# Antibody loops against an IS200/IS605 family transposase

This site on an IS200/IS605 family transposase from an unclassified Moorena posed a mixed chemical problem. Aromatic rings lay among charged side chains and exposed backbone, so a binder had to cover nonpolar surface while leaving polar groups with partners or water.

Target sequence, possibly a single domain: MARQLNRHAHSVTALSVHMVFVTKYRHACITDDMLKRIREIIAKMCLKRGCILMDCQTDLGKRDHIHLLIDKHPNISESELAMALKTITSREIRKEFAQYLKQFYWKPVFWKRGYCAVSAGGASLDKLKEYMEAQGNAD

Starting antibody Fv: VH: QVQLVQSGAEVKKPGASVKVSCKASGYTFTDFPMHWVRQAPGQGLEWMGYILPADGDTKYNEKFKGKATMTSDTSASTAYMELSSLRSDDTAVYYCARPAEDSMAFAYWGQGTTVTVSS VL: DIVMTQSPSTLSASVGDRVTITCKASQSIFNNLAWYQQKPGKAPKLLISDASKLQSGVPSRFSGSGSGTEFTLTISSLQPDDFATYFCQQTAKTSTTFGQGTKLEIK

Folding the sequences together gives this model.
Amino acid sequence: MARQLNRHAHSVTALSVHMVFVTKYRHACITDDMLKRIREIIAKMCLKRGCILMDCQTDLGKRDHIHLLIDKHPNISESELAMALKTITSREIRKEFAQYLKQFYWKPVFWKRGYCAVSAGGASLDKLKEYMEAQGNAD
Amino acid sequence: QVQLVQSGAEVKKPGASVKVSCKASGYTFTDFPMHWVRQAPGQGLEWMGYILPADGDTKYNEKFKGKATMTSDTSASTAYMELSSLRSDDTAVYYCARPAEDSMAFAYWGQGTTVTVSS
Amino acid sequence: DIVMTQSPSTLSASVGDRVTITCKASQSIFNNLAWYQQKPGKAPKLLISDASKLQSGVPSRFSGSGSGTEFTLTISSLQPDDFATYFCQQTAKTSTTFGQGTKLEIK
């Protein structure tokens, strides 16, 4: 853990960030084994950057996106972190689940381009909902 | 502009084989799969499979495993589909098709190759 | 395999009519649905991708709607050029499948 939260003598507060990554074409392809690997990869990448993966889930009824809750170090670029997480998880998941993913993709792709990230708070849930509702096959 | 030009019509006897070609132009041949679609006379469209020219990987509709063989020649930008042990119910028009850049829908089609199998 | 079922199989209509063709998927495919038009002796022509995205050069009288398992193609005012056979296709898997087709005939 690279930093302390909620220290009384310091006004240092971790930036909690919700991120959503959506599968290309919104294919319902995220299995439990795949999600386990995605969590492991993201947790390791976060720790190396002074961040903490607090939660990583998929919608079990849809399995076409993941929700991340990350305790982000204030000095880490949100957009650079998201790009790194997407690039590495895409590469590793495509490698480890290649035969399974052949039913969904013929290109070396996994995530839809772009991401949604919001800071913690009530308004953040509305922004995530709007992002998910706007997601089609446009990339 | 993308073009897919197929070989000409074929008339074959039962038991023979036929190899249909599809020459691609107007794009990088190895960037997209080439799909094959069958249409029997008066019938609908039936997906047969695809080849990935970049590495030769294929996926077949289970119905056509052992019947169809898909190959490609990257230097000629040409995909091939061979049908073996022809029967009269293999009589159909065979199309090659390529997906769009931004979806998995087939934006480009060859003109079709009629294969007639009769005694 | 994802089975695509079109209705009706044949439709008779007159120039100027509003025509609706339905396609049902055996499981949810979100919006991964394409529509094609095919005239006798010709290759299919892509009209709509992603359920509702009209392809370049396709007249605006064509529209698509739906999500999940039920989709429609609508022609708002039928023209003589529109008498053809129409197919839907699921693009949710690389093992794609087509509906059986709907023949649109002049009345």
């Amino acid at each position: 853990m690279a930093r302390q939260l909620n220290r009384h003598a310091h006004s240092v507060t971790a930036l909690s960030v919700h991120m959503v990554f959506v599968t290309k074409y919104r294919h319902a392809c995220i299995t439990d084994d795949m999600l386990k690997r995605i969590r492991e990869i993201i947790a390791k990448m976060c720790l190396k950057r002074g961040c903490i993966l607090m939660d990583c889930q998929t919608d079990l009824g849809k399995r076409d996106h993941i929700h991340l809750l990350i305790d982000k170090h204030p000095n880490i670029s949100e957009s650079e972190l998201a790009m790194a997480l997407k690039t590495i998880t895409s590469r590793e998941i495509r490698k480890e689940f290649a035969q399974y993913l052949k039913q969904f993709y013929w290109k070396p792709v996994f995530w839809k381009r772009g991401y949604c990230a919001v800071s913690a708070g009530g308004a953040s849930l509305d922004k995530l909902k709007e992002y998910m509702e706007a997601q089609g096959n446009a990339d | 502009q993308v073009q897919l030009v197929q070989s000409g019509a074929e008339v074959k006897k039962p038991g023979a084989s036929v190899k249909v070609s599809c020459k691609a132009s107007g794009y990088t041949f190895t960037d997209f799969p080439m799909h094959w679609v069958r249409q029997a006379p008066g019938q609908g469209l039936e997906w047969m499979g695809y080849i990935l020219p970049a590495d030769g990987d294929t996926k077949y509709n289970e119905k056509f495993k052992g019947k169809a063989t898909m190959t490609s020649d990257t230097s000629a930008s040409t995909a091939y589909m061979e049908l073996s042990s022809l029967r009269s119910d293999d009589t159909a028009v065979y199309y090659c098709a390529r997906p769009a850049e931004d979806s998995m829908a087939f934006a480009y089609w060859g003109q079709g190759t009629t294969v007639t199998v009769s005694s | 395999d994802i089975v695509m079922t079109q209705s009706p199989s044949t439709l008779s209509a007159s120039v100027g009519d509003r025509v609706t063709i339905t396609c049902k998927a055996s499981q949810s495919i979100f919006n991964n649905l394409a529509w094609y038009q095919q005239k006798p002796g010709k290759a299919p022509k892509l009209l709509i991708s992603d359920a509702s995205k009209l392809q370049s050069g396709v007249p605006s009288r064509f529209s698509g709607s739906g999500s999940g398992t039920e989709f429609t193609l609508t022609i708002s005012s039928l023209q003589p050029d529109d008498f053809a056979t129409y197919f839907c296709q699921q693009t949710a898997k690389t093992s794609t499948t087509f509906g059986q087709g709907t023949k649109l005939e002049i009345k």

Every structure and outcome here came from computation, and none from experiment. Residues were numbered sequentially along each chain, without an antibody numbering scheme. Each candidate was built on and compared with the baseline, the best design up to that point.

## Heavy CDR2 and light CDR3

The first candidate had asparagine in place of heavy Leu52, which had rested against target Trp106, and arginine in place of light Lys93, which had hydrogen-bonded to target Gln103 and touched Phe104. Predicted affinity increased, and both swaps entered the baseline. Asn52 bonded to the Trp106 backbone, while Arg93 lay against Gln103 and Phe104. Either could have supplied the gain.

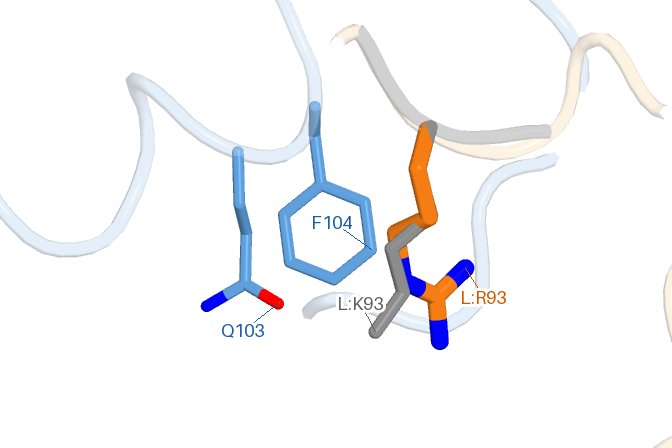
Arginine (orange) in place of light Lys93 (gray), with target Gln103 and Phe104 (blue). The close-ups each come from a single predicted structure, whose polar contacts are dashed; the text follows the consensus of the predictions, so the two can differ.

Next came aspartate in place of heavy Lys59, which had grazed target Lys102 and Gln103, and methionine in place of light Ala92, which had grazed target His27 and Phe104. The pair was predicted to be severely damaging and was dropped. Asp59 had no lasting contact, and the Met92 backbone bonded to His27. Charge reversal, added bulk or both may have been responsible.

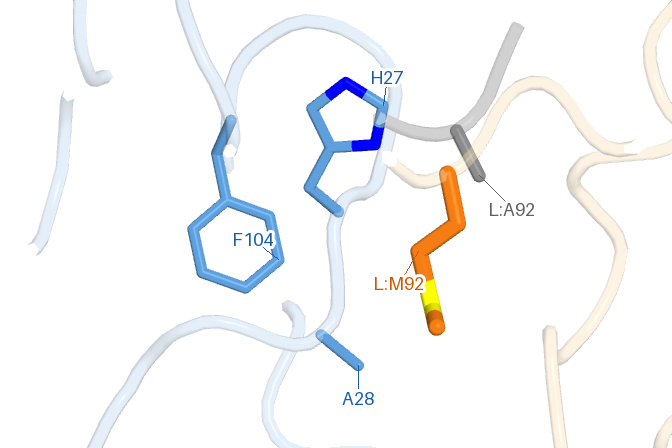
Methionine in place of light Ala92, with target His27, Ala28 and Phe104.

## Around target Tyr25 to Ala28, and heavy CDR3

Glycine in place of light Phe30 removed a ring that had leaned on target Arg26 and Gly136. Computed binding went up, and the swap was kept. Gly30 made no steady contact, so contacts did not explain the gain. Less bulk or a freer backbone may have let the loop settle.

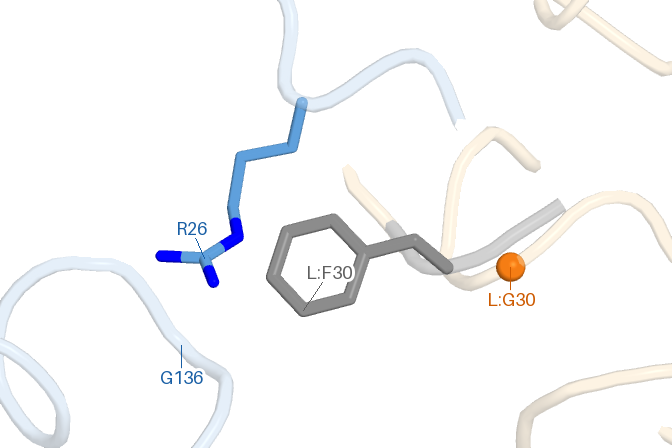
Glycine in place of light Phe30, with target Arg26 and Gly136.

Valine in place of heavy Asn52 was paired with leucine in place of light Ala92. The asparagine had bonded to the target Trp106 backbone, and the alanine had brushed target His27, Gln103 and Phe104. Predicted affinity decreased, so the baseline stood. Val52 lay against Trp106, and Leu92 against target His27, Ala28 and Phe104. Light Asn32 traded its bond to His27 for one to the target Arg26 backbone, while the light Thr91 backbone picked up His27. The added nonpolar contact apparently did not repay the altered hydrogen bonding.

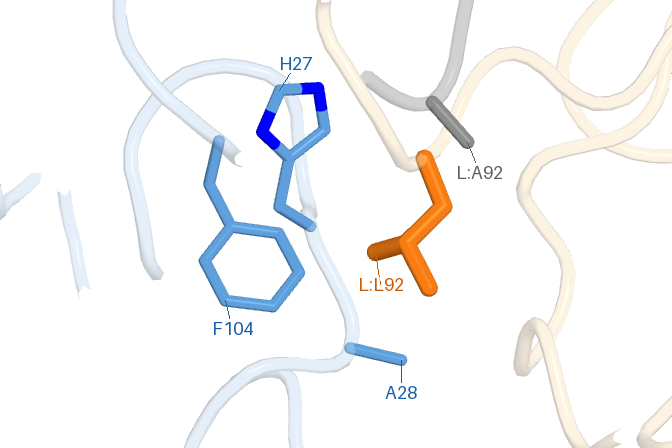
Leucine in place of light Ala92, with target His27, Ala28 and Phe104.

Leucine in place of heavy Ala107 changed a residue with no steady target contact. The swap was predicted to be tolerated, with no clear change, and was not adopted. Leu107 also stayed clear of the target, which probably explained the indifference.

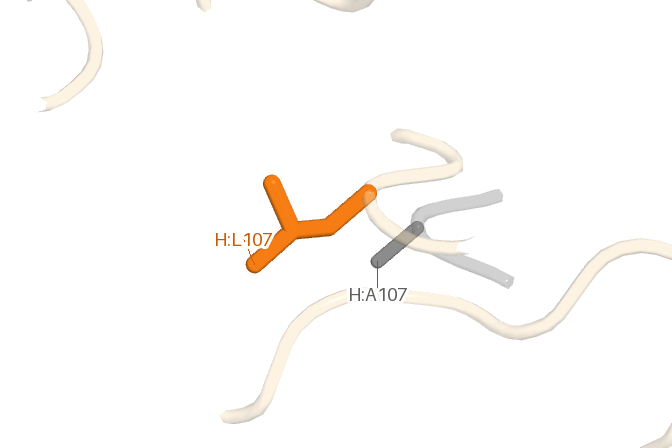
Leucine in place of heavy Ala107, with no target residue near enough to draw.

Another candidate carried asparagine in place of heavy Pro99, then without a stable contact, and leucine in place of light Asn32, which had bonded to target His27 and the Tyr25 backbone. Computed binding fell sharply, and neither swap was kept. Asn99 skimmed target Tyr25 and Trp106, while Leu32 touched His27 without hydrogen bonding. Losing the light-chain amide or the proline's rigidity plausibly outweighed a new bond from heavy Lys59 to the target Lys102 backbone.

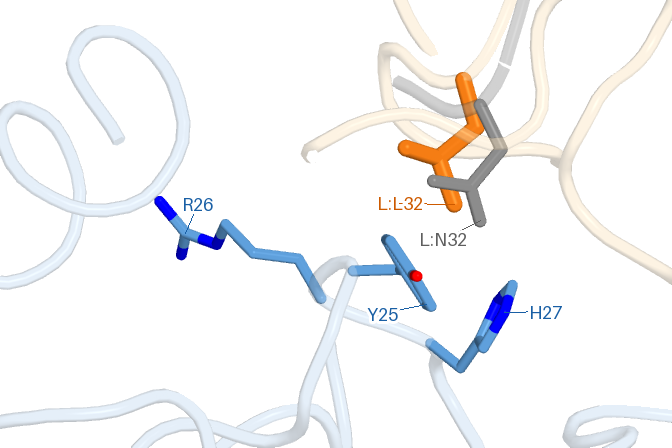
Leucine in place of light Asn32, with target Tyr25, Arg26 and His27.

## Light CDR3 and the CDR1 loops

Lysine in place of light Arg93 restored the starting residue where arginine had bonded to target Gln103 and pressed against it and Phe104. By the model, this candidate was less likely to bind, so arginine stayed. Lysine made the same kinds of contact, but target His27 switched its bond from light Asn32 to the light Thr91 backbone. Arginine may therefore have supported the neighboring network indirectly.

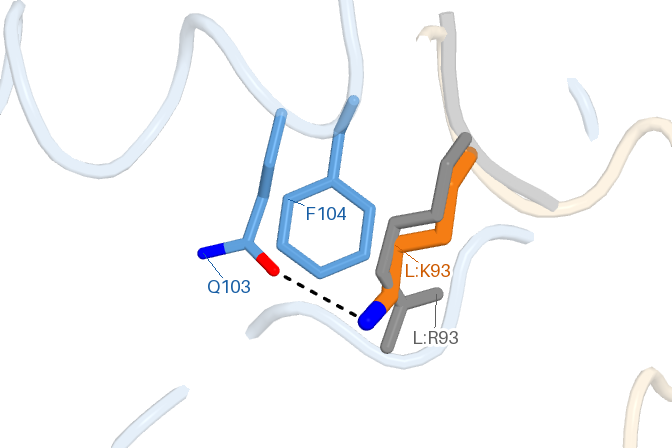
Lysine in place of light Arg93, with target Gln103 and Phe104.

Tyrosine in place of heavy Phe32, which had no persistent contact, came with isoleucine in place of light Asn31, which had just reached target Arg26. The combination was predicted to be advantageous and became the baseline. Tyr32 brushed target Trp106, and Ile31 settled against Arg26, perhaps using the arginine's hydrocarbon stem. Heavy Asn52 also gained packing against Trp106, and heavy Lys59 bonded to the target Lys102 backbone. The credit could not be divided between the swaps.

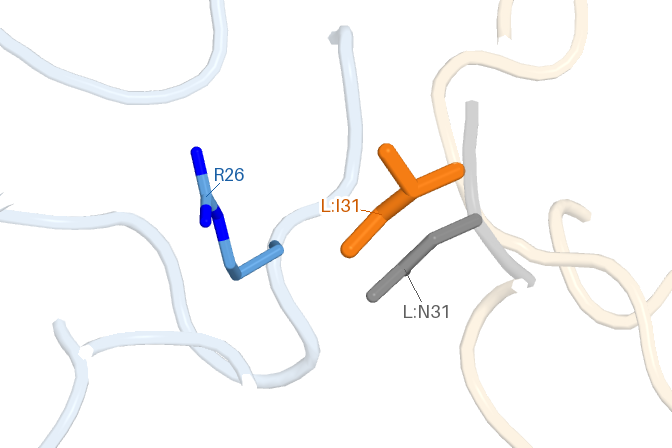
Isoleucine in place of light Asn31, with target Arg26.

The following candidate had serine in place of light Lys53, a CDR2 residue without steady contact, and threonine in place of light Arg93, the partner of target Gln103 and Phe104. These swaps were predicted to destabilize the complex and were set aside. Ser53 remained unengaged, Thr93 scarcely reached Gln103, and heavy Lys59 lost its bond to the target backbone. Threonine was probably too short to cover the same surface.

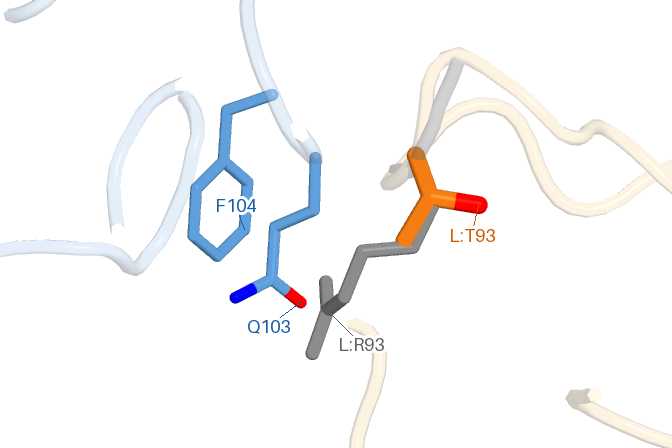
Threonine in place of light Arg93, with target Gln103 and Phe104.

Glutamate in place of light Gly30 added a side chain where there had been only a faint contact with target Ala28. Predicted affinity decreased steeply, and glycine was retained. Glu30 lay against Ala28, but light Ile31 lost its packing with target Arg26, and light Asn32 and heavy Lys59 lost their bonds to the target backbone. As with phenylalanine, a large side chain here seemed to suit the loop poorly.

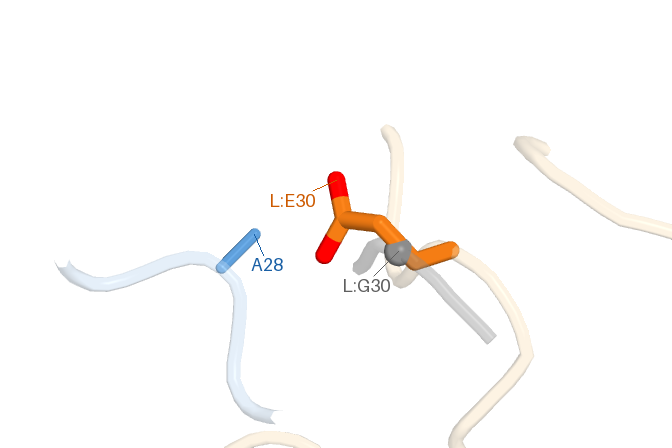
Glutamate in place of light Gly30, with target Ala28.

## The target's C-terminal end and Lys102 to Trp106

Tyrosine in place of heavy Asp31 accompanied lysine in place of heavy Asp102. The aspartates had lightly touched target Trp106 and Tyr25, respectively. Computed binding went down, leaving the baseline unchanged. Tyr31 still only grazed Trp106, while Lys102 of the heavy chain met target Asp139. Removing acidic groups near a site bearing basic residues may have been costly.

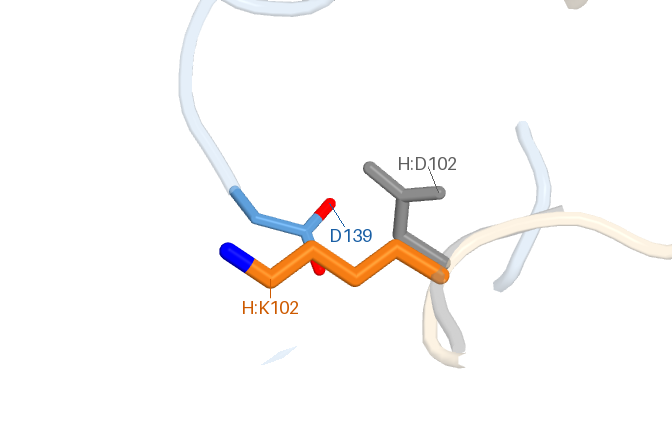
Lysine in place of heavy Asp102, with target Asp139.

Arginine in place of heavy Ser103, which had skimmed target Tyr25, was combined with isoleucine in place of light Thr94. The threonine had nestled against target Gln103 through Trp106 and bonded to the backbone of Lys102 and Gln103. The model made this candidate far less likely to bind, and it was discarded. Ile94 kept the packing and a backbone-to-backbone bond with Gln103 but lost the side-chain bonds, and heavy Lys59 also released the target backbone. Heavy Arg103 bonded to the target Ala138 backbone and formed a salt bridge with Asp139, while heavy Asp102 paired with target Lys24. The missing hydroxyl was a plausible cause, though it was not tested alone.

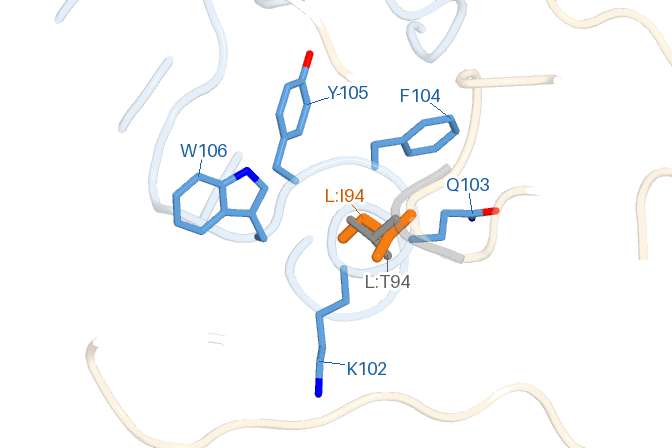
Isoleucine in place of light Thr94, with target Lys102, Gln103, Phe104, Tyr105 and Trp106.

Lysine in place of light Ile31 changed the residue lying against target Arg26. The swap was predicted to be damaging and was not kept. Lys31 left Arg26 and made only glancing contact with target Gly136 and Asn137, possibly because the positive charges repelled each other.

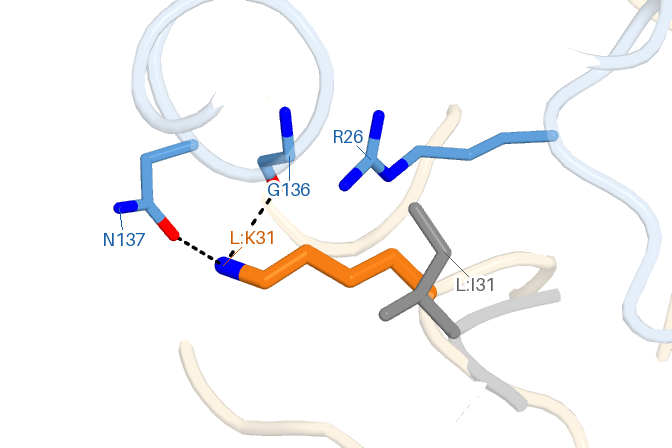
Lysine in place of light Ile31, with target Arg26, Gly136 and Asn137.

Tryptophan in place of heavy Lys59 replaced a side chain that had bonded to the target Lys102 backbone. Predicted affinity decreased, and lysine stayed. Trp59 rested against that target residue without the bond, suggesting that a broad ring was a poor substitute for a flexible, charged donor.

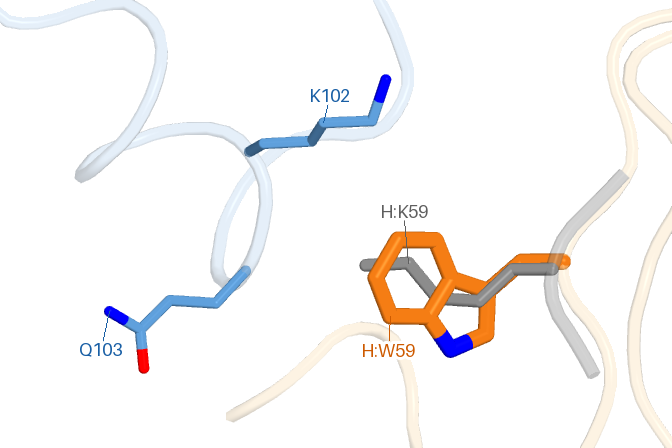
Tryptophan in place of heavy Lys59, with target Lys102 and Gln103.

## The whole interface

The best design of the series carried heavy Tyr32 and Asn52 with light Gly30, Ile31 and Arg93. Its predicted binding was far better than that of the start, and its interface was modelled with confidence.

Final sequence: VH: QVQLVQSGAEVKKPGASVKVSCKASGYTFTDYPMHWVRQAPGQGLEWMGYINPADGDTKYNEKFKGKATMTSDTSASTAYMELSSLRSDDTAVYYCARPAEDSMAFAYWGQGTTVTVSS VL: DIVMTQSPSTLSASVGDRVTITCKASQSIGINLAWYQQKPGKAPKLLISDASKLQSGVPSRFSGSGSGTEFTLTISSLQPDDFATYFCQQTARTSTTFGQGTKLEIK

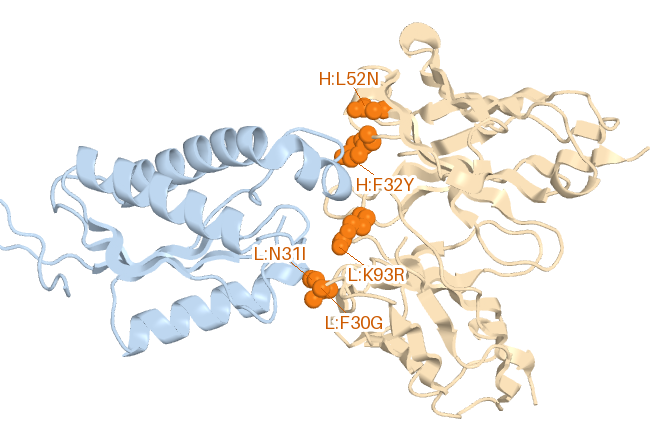
The final complex, with the target pale blue, the binder pale orange and side chains that differ from the start as orange spheres.

The predictions favored a binder that combined packing with hydrogen bonds to the target's backbone. Small polar side chains at light Asn32 and Thr94 held the backbone at target Tyr25 and at Lys102 and Gln103, respectively, and heavy Lys59 added a long donor. Heavy Pro33, Tyr50 and Asn52 surrounded target Trp106, while heavy Met104 covered target Tyr25 and His27. On the light chain, the preferred residues were glycine at position 30, nonpolar isoleucine at 31 against target Arg26, and arginine at 93 across target Gln103 and Phe104.

The predictions disfavored large side chains at light 30, lysine at light 31 or 93, and tryptophan at heavy 59. Less certainly, because the swaps came in pairs, they argued against enlarging light Ala92, reaching for target Asp139 with basic residues, and trading the polar groups of heavy Asn52, light Asn32 or light Thr94 for hydrocarbon.